Interviewer: The target is a metallophosphoesterase family protein from Thomasclavelia saccharogumia.

Target sequence: MKKIVIISDTHDVLRDEVIKELNTCDLIFHAGDFVKEEIYQQLQKIAPIIAVKGNNDKFDLPEELNCEIAGHKFYLTHQKKNVQNVDFYIFGHSHRYLEQKIDNTYYLNPGSCGRRRFSLPLTYMILYIDKNNYYVVRREIKR

Starting nanobody, numbered sequentially: QVQLQESGGGLVQAGGSLRLSCAASGNESYLILMGWYRQAPGKEREFVAAITWGGSTRYADSVKGRFTISRDNAKNTVYLQMNSLKPEDTAVYYCASALGTYWGQGTQVTVSS

Backbone model:
């Protein structure tokens, strides 16, 4: 199976726990809000990254993106929008971890693995996937 | 629907260089993540390198520092510059998209000692 690490809302923080996880992944999805371009540049040096622009990002990234990975359709956006005809709908913004399947679409928000917002946990997500099978693993950074 | 066509394979002496090309056409969503894999006789196909549309890359440990993946998004073409070639690099090299959803036909690279 392919290992995809899904992160979001890192802001200007890239924690060691995340870096360690990313060193063994095939692909990073980032749902936006890097804040500093240097966080994006650091991630680019670790693994292939597919990323969208968050509301606090000033450098050049797409607002939304469709891609197909491991035989599955993905839609990536920062703030949740209208329904898309895809297998996986990845978003961020709220800093709230979500896994929810509605009809044939799996909605995934990894939460934030960067700066703590309110009392929300720091989280990220690992998607293990191949053509026929997938499963999601929630990771929490204890701080 | 994606079509991938490799070129640039051949015979080269150890220490030499080759540049592989992969011309891609079709649905742009499959072209976001492109890569190279290789298969030596009697072995399983193995990962060599990957690159995203944005230019982020990953390499297998066995090729780091010797191979460079790049892409020209205007031409939908992905390249593999292979330097300091070793006999162990002998294989059929395959272009792939979307983590192996689509494959090219392969191009033979043979490195003689």
């Amino acid at each position: 199976m392919k290992k995809i690490v899904i992160i979001s809302d890192t802001h200007d923080v890239l924690r060691d726990e995340v870096i360690k996880e990313l060193n063994t992944c095939d692909l990073i999805f980032h749902a936006g809000d890097f804040v500093k371009e240097e966080i994006y540049q650091q991630l680019q040096k670790i693994a292939p990254i597919i990323a969208v622009k968050g509301n606090n990002d000033k450098f050049d990234l797409p607002e939304e993106l469709n891609c197909e990975i491991a035989g599955h359709k993905f839609y990536l956006t920062h703030q949740k929008k209208n329904v898309q005809n895809v297998d996986f709908y990845i978003f961020g913004h709220s800093h709230r971890y979500l896994e929810q399947k509605i009809d044939n679409t799996y909605y995934l928000n990894p939460g934030s693995c960067g700066r703590r917002r309110f009392s929300l946990p720091l989280t990220y997500m690992i998607l293990y996937i191949d053509k026929n099978n997938y499963y999601v693993v929630r990771r929490e950074i204890k701080r | 629907q994606v079509q991938l066509q490799e070129s640039g394979g051949g015979l080269v002496q150890a220490g030499g260089s080759l540049r592989l090309s992969c011309a891609a056409s079709g649905n742009e969503s499959y072209l976001i993540l492109m890569g190279w894999y290789r298969q030596a006789p009697g072995k399983e196909r193995e990962f060599v390198a990957a690159i995203t549309w944005g230019g982020s890359t990953r390499y297998a440990d066995s090729v780091k520092g010797r191979f460079t993946i790049s892409r020209d998004n205007a031409k939908n073409t992905v390249y593999l510059q292979m330097n300091s070639l070793k006999p162990e690099d002998t294989a059929v090299y395959y272009c792939a998209s979307a983590l192996g959803t689509y494959w090219g036909q392969g191009t033979q690279v043979t490195v003689s000692s």

Designer: All structures and binding changes here come from computational prediction, not measurement.

Interviewer: What does Thr52Ala+Gly54Glu do in the nanobody's CDR2?

Designer: It is expected to enhance affinity, and becomes the parent sequence. Ala52 keeps threonine's packing on the target's Pro48 but gives up target Ile49. Glu54 hydrogen-bonds to target Gln44, which glycine only grazed. Either substitution could be responsible.

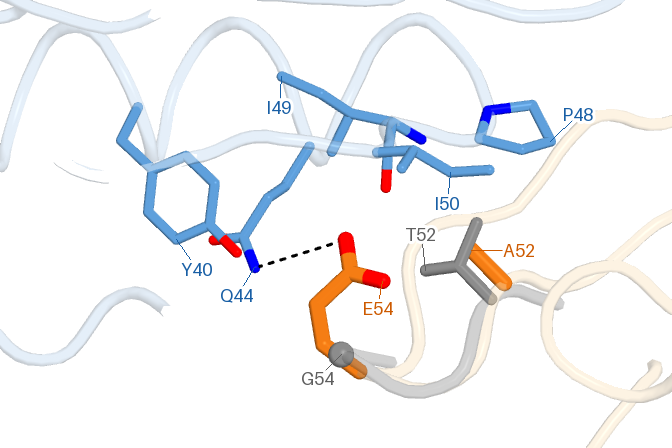
Thr52Ala+Gly54Glu near target Gln44, Pro48 and Ile49, with old side chains gray, new ones orange and target residues blue. Each close-up shows one of several predicted models, with close polar atoms joined by dashes; only those that persist from model to model count as bonds in the text.

Interviewer: What about Ala50Phe+Tyr102His?

Designer: That is expected to reduce affinity sharply, so the parent stays. Ala50 brushes target Pro48, and the much larger phenylalanine adds only a faint touch on target Asp26. Neither residue at CDR3 position 102 makes steady contact, so the contacts leave the drop unexplained.

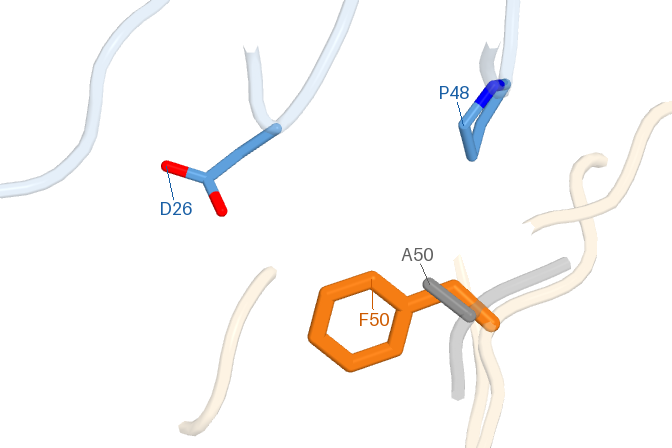
Ala50Phe beside target Asp26 and Pro48.

Interviewer: And Ala52Asn alone?

Designer: A large reduction in affinity is expected, with no reliable bound arrangement, and it is dropped. Alanine's methyl group rests on target Pro48. A bigger, polar amide probably fits poorly against that nonpolar ring.

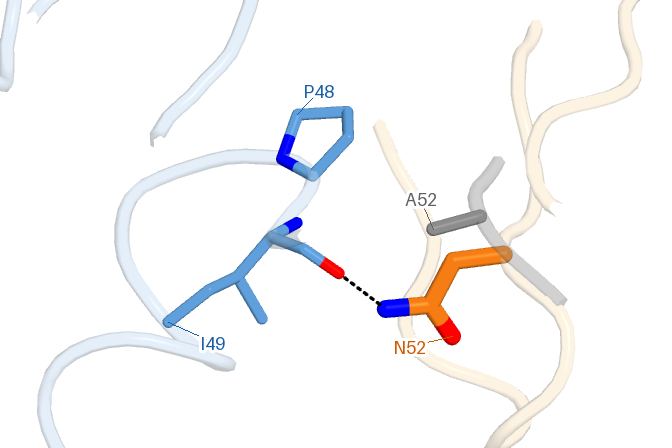
Ala52Asn beside target Pro48 and Ile49.

Interviewer: How does Ser29His+Leu99Trp fare?

Designer: It is expected to reduce affinity greatly, and the binder's placement becomes uncertain. In the parent sequence, which stands, CDR1's Ser29 skims target Asn66 to Glu68, while CDR3's Leu99 nestles against target Lys2, Asp26 and Ile69. Both replacements add bulky rings, and either might crowd the interface.

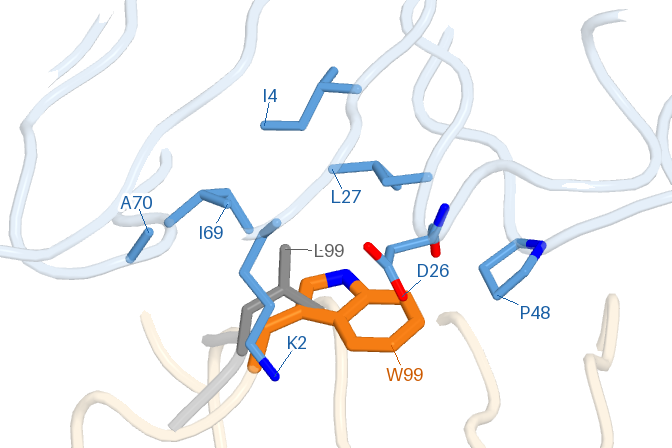
Leu99Trp, overlaid on the earlier design's pose, near target Lys2, Asp26 and Ile69.

Interviewer: What happens with Arg58Tyr+Ala98Arg?

Designer: Expected affinity falls steeply, no dependable complex emerges, and the pair is discarded. CDR2's Arg58 hydrogen-bonds to the target backbone at Leu22, Asn23, Cys25 and Ile46, a network tyrosine could hardly reproduce. CDR3's Ala98 pairs backbone to backbone with target Ala70, where arginine may lack room. Their effects can't be separated here.

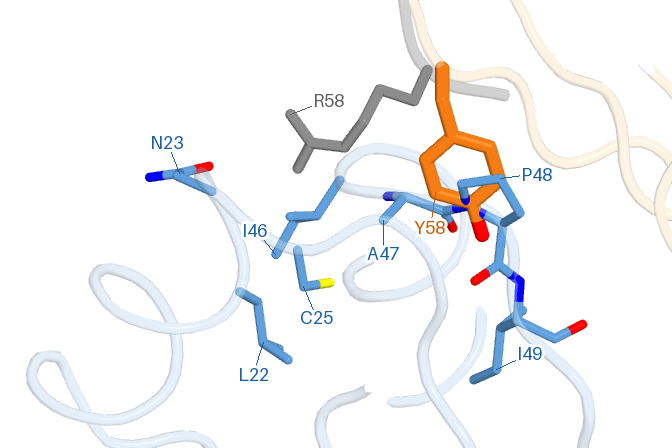
Arg58Tyr, superimposed on the earlier design's pose, near target Leu22, Asn23, Cys25 and Ile46.

Interviewer: And Glu28Arg+Thr57Ala?

Designer: This pair is expected to enhance affinity and is carried forward. The contacts don't show why. CDR1 position 28 has no lasting target contact with either charge, and CDR2 position 57 only skims target Gln44 and Ile46 to Pro48, before and after.

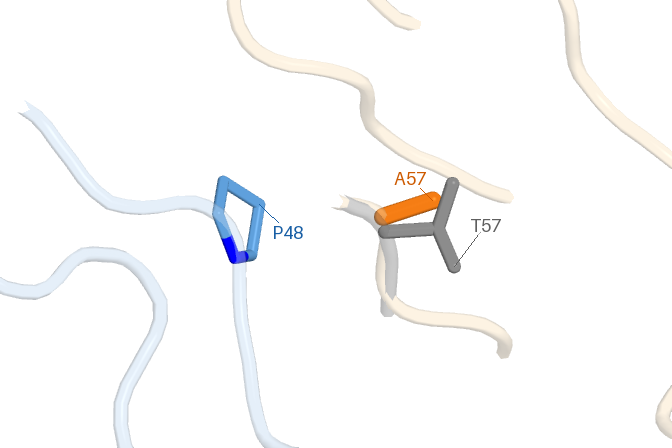
Thr57Ala beside target Pro48.

Interviewer: What does Arg58Val do by itself?

Designer: It is expected to reduce affinity severely, with no trustworthy placement, so arginine stays. Here Arg58 hydrogen-bonds to the backbone of target Cys25, forms a salt bridge with Asp26 and lies against Ala47 and Pro48. Valine lacks the reach, charge and side-chain hydrogen-bond donors that this site seems to need.

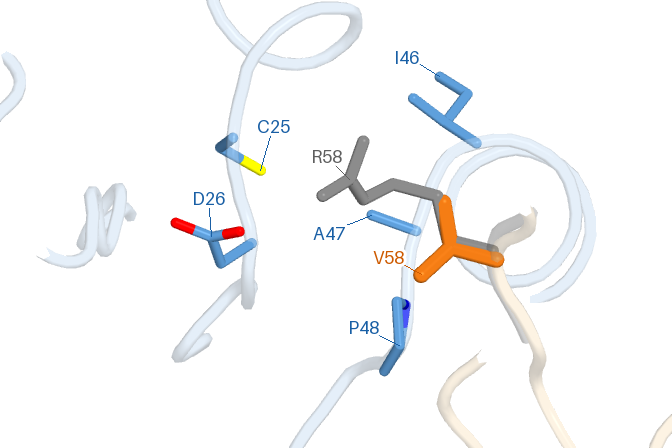
Arg58Val near target Cys25, Asp26, Ala47 and Pro48.

Interviewer: What about Tyr30Ile in CDR1?

Designer: Affinity is expected to rise, and this becomes the parent sequence. Isoleucine still leans on target Glu68 but loses tyrosine's hydrogen bond to it. The binder's Tyr102 now packs and hydrogen-bonds there, and its Ile32 reaches target Leu65. Removing the ring may let these neighbors settle closer.

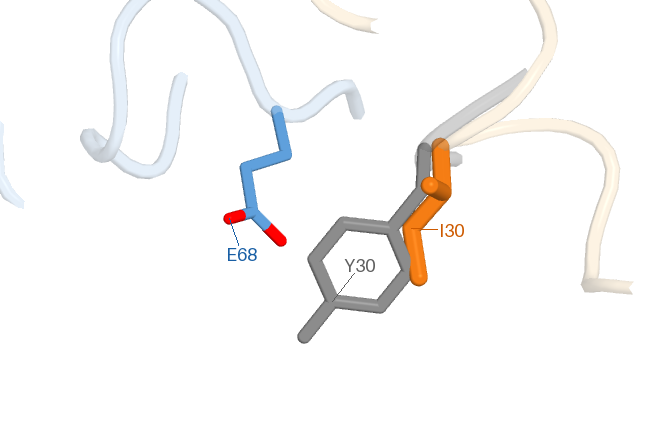
Tyr30Ile beside target Glu68.

Interviewer: How about Ala98Leu+Thr101Val in CDR3?

Designer: Together they are expected to reduce affinity markedly, leaving the binding mode uncertain, and neither is kept. Ala98 has its backbone bond to target Ala70, and Thr101 hydrogen-bonds to the backbone of target Ala70 and Gly71. Leucine adds bulk and valine removes a hydroxyl, so either could disturb this polar attachment.

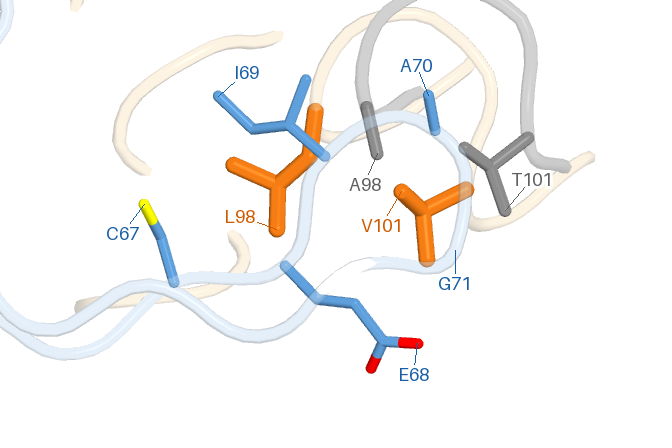
Ala98Leu+Thr101Val near target Ile69, Ala70 and Gly71.

Interviewer: And Ile32Ala+Ala57Ile?

Designer: A steep loss of affinity is expected, so the parent stands. CDR1's Ile32 packs against target Ile50 and Leu65, whereas alanine hardly reaches Ile50. Position 57 remains a glancing contact as isoleucine. The lost hydrophobic packing is a plausible cause, though it isn't isolated.

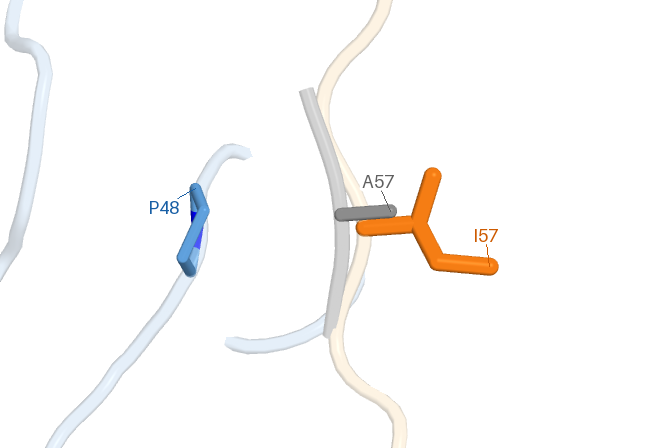
Ala57Ile beside target Pro48.

Interviewer: What does Ala98Leu do on its own?

Designer: It is expected to reduce affinity drastically, again without a reliable complex, so alanine stays. Leucine is therefore damaging even with Thr101 intact. The bond to target Ala70 needs the two backbones close together, and the leucine and arginine variants both suggest little room for a large side chain.

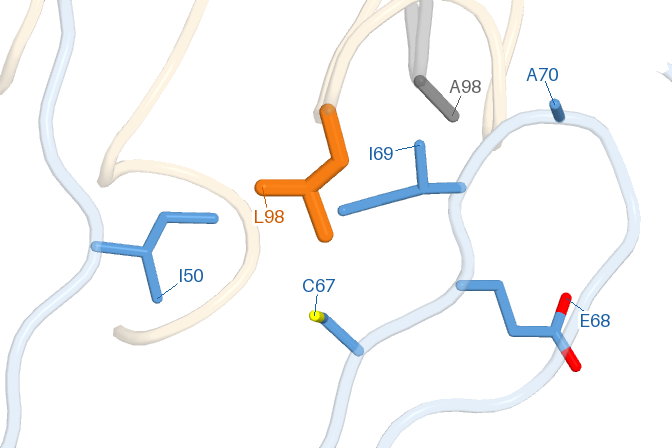
Ala98Leu near target Glu68, Ile69 and Ala70.

Interviewer: What about Ile51Val+Ser56Asn in CDR2?

Designer: These are expected to reduce affinity substantially and are set aside. Position 51 loses only a faint touch on target Pro48. Asn56 still meets target Gln44, but loses serine's packing on Pro48 and its hydrogen bond to the Ile49 backbone. The binder's Ala52 also leaves Pro48, suggesting the loop sits less snugly.

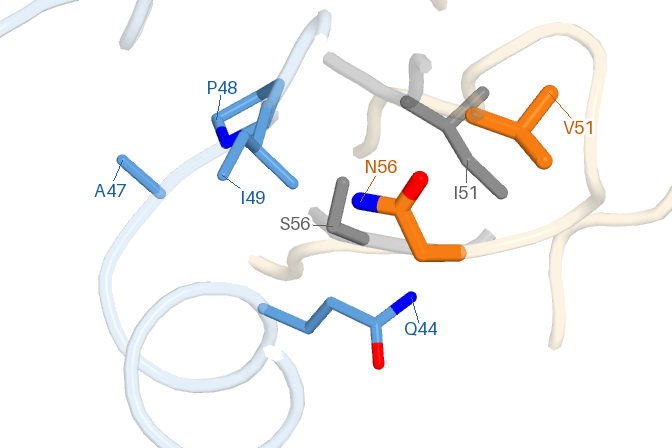
Ile51Val+Ser56Asn near target Gln44, Pro48 and Ile49.

Interviewer: And Ile30Lys+Ile32Leu?

Designer: They are expected to enhance affinity, and join the parent sequence. Lys30 packs against target Glu68 as isoleucine did. Leu32 trades target Ile50 and Leu65 for Cys67, which the binder's Ser29 stops packing against. A positive charge near glutamate may help, though no salt bridge appears, or leucine may simply fit better.

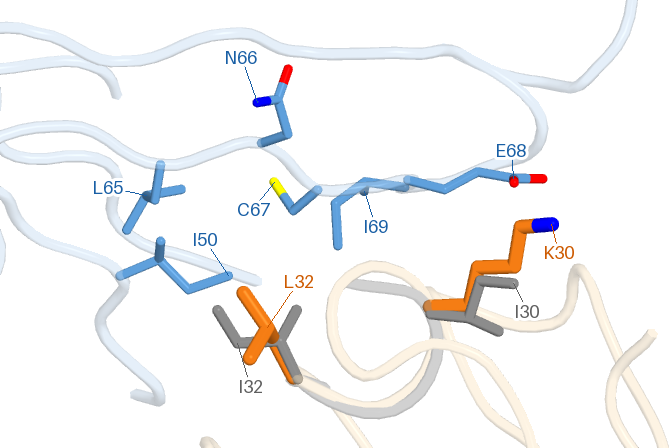
Ile30Lys+Ile32Leu near target Ile50, Leu65, Cys67 and Glu68.

Interviewer: How does Ala52Met+Ser56Val turn out?

Designer: Much lower affinity is expected, so the parent is unchanged. Met52 extends beyond target Pro48 to Ile50, but Val56 keeps only target Gln44, losing Pro48 and the Ile49 backbone bond. The binder's Leu33 also leaves target Leu27 and Ile69, and Arg58 loses its bond to target Cys25. Some new packing elsewhere apparently can't compensate.

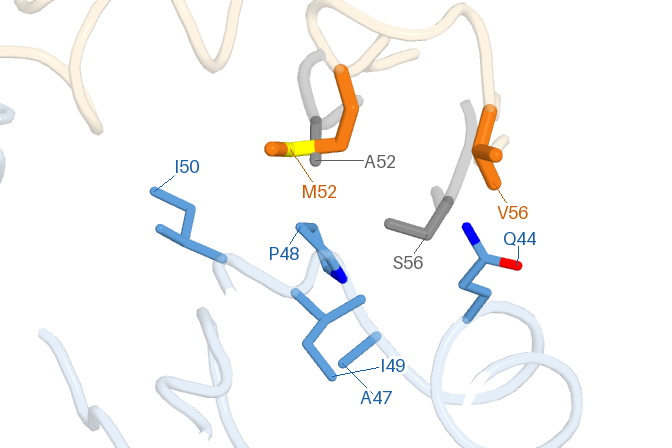
Ala52Met+Ser56Val near target Gln44, Pro48, Ile49 and Ile50.

Interviewer: And Ala52Leu, with serine left in place?

Designer: It is expected to reduce affinity heavily and isn't kept. Leucine touches more than alanine, adding target Ile49 and Ile50 to Pro48. Yet the binder's Ser56 loses both its Pro48 packing and its Ile49 backbone bond. Bulk at 52 probably pushes that neighbor away, so more packing can still mean a poorer fit.

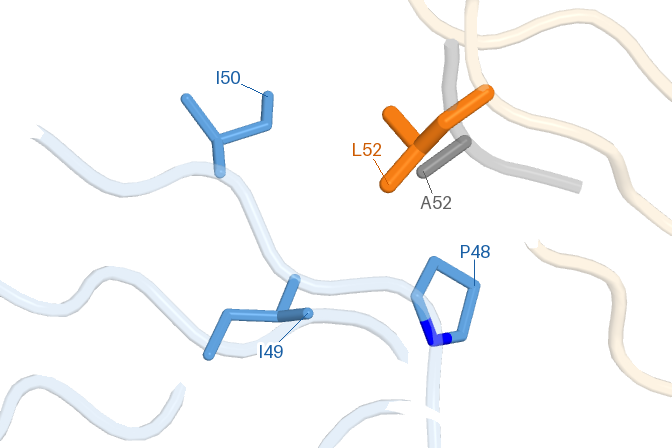
Ala52Leu against target Pro48, Ile49 and Ile50.

Interviewer: What happens with Glu54Leu+Tyr102Lys?

Designer: The pair is expected to reduce affinity considerably, and the parent holds. Leu54 gives up the hydrogen bond to target Gln44, merely brushing it, Tyr40 and Leu61. Lys102 loses tyrosine's packing and hydrogen bond with target Glu68. The binder's Lys30 gains a salt bridge to Glu68, apparently too little to offset the losses.

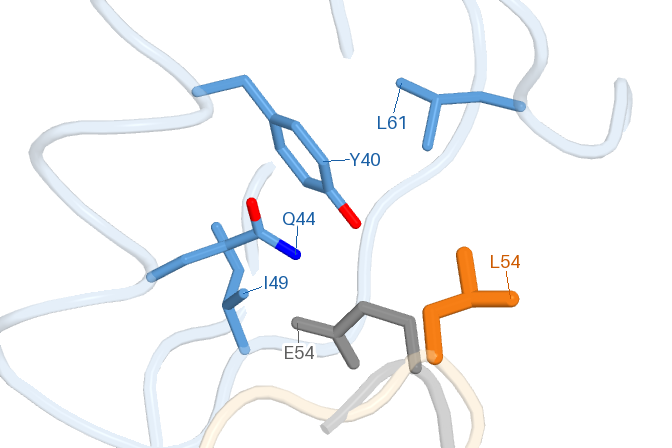
Glu54Leu near target Tyr40, Gln44 and Leu61.

Interviewer: What about Glu54Gly+Ala57Thr?

Designer: Affinity is expected to stay about the same, so the parent sequence is retained. Both positions revert to their starting residues. Gly54 hydrogen-bonds to target Gln44 through its backbone, standing in for glutamate, and Thr57 skims the same surface as alanine. This hints that the earlier paired gains owe more to Thr52Ala and Glu28Arg, though neither is tested alone.

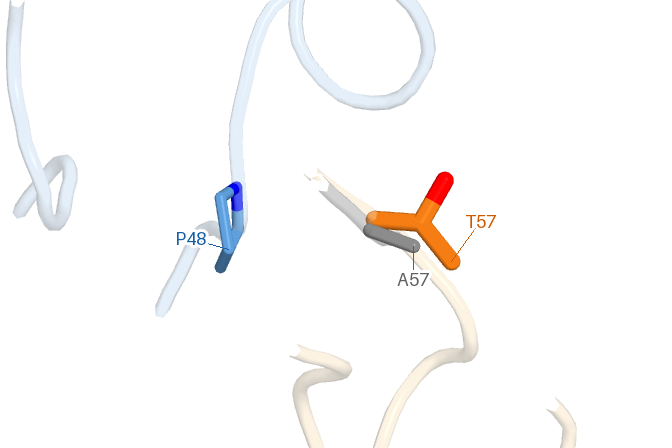
Ala57Thr beside target Pro48.

Interviewer: Which design comes out best overall?

Designer: The one carrying Glu28Arg+Tyr30Lys+Ile32Leu+Thr52Ala+Gly54Glu+Thr57Ala. It is expected to have far higher affinity than the starting nanobody, and its interface is predicted with confidence.

Final sequence: QVQLQESGGGLVQAGGSLRLSCAASGNRSKLLLMGWYRQAPGKEREFVAAIAWEGSARYADSVKGRFTISRDNAKNTVYLQMNSLKPEDTAVYYCASALGTYWGQGTQVTVSS

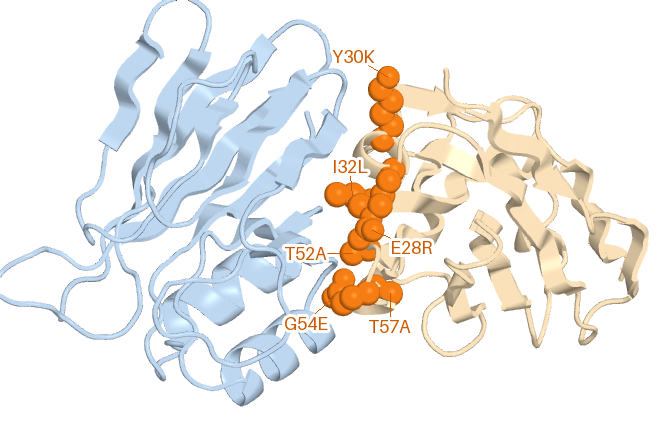
The whole final complex, with the target pale blue, the binder pale orange and side chains that differ from the start as orange spheres.

Interviewer: What does this target want from a binder?

Designer: The predictions favor hydrogen bonds to its exposed backbone, with closely fitted packing around them. In CDR2, that means a small Ala52 on target Pro48, Ser56 bonding to target Ile49, and long, positively charged Arg58 reaching target Cys25. Position 54 can bond to target Gln44 as either glutamate or glycine.

In CDR3, they favor a small Ala98 and a hydroxyl-bearing Thr101 along target Ala70 and Gly71, with Leu99 against target Lys2, Ile4, Asp26 and Ile69. In CDR1, aliphatic side chains at 32 and 33 cover target Cys67, Leu27, Pro48 and Ile69. Target Glu68 takes a backbone bond from Ser29, packing from lysine or isoleucine at 30, and a hydrogen bond from Tyr102.

The clearest things to avoid, each seen in a single substitution, are enlarging position 52 or 98 and swapping Arg58 for a short hydrophobic residue. Paired substitutions also caution against replacing Ser56 or Tyr102, shrinking position 32, or adding rings at 29, 50 or 99. Throughout, the predictions disfavor extra hydrophobic contact that costs a hydrogen bond to the target's backbone.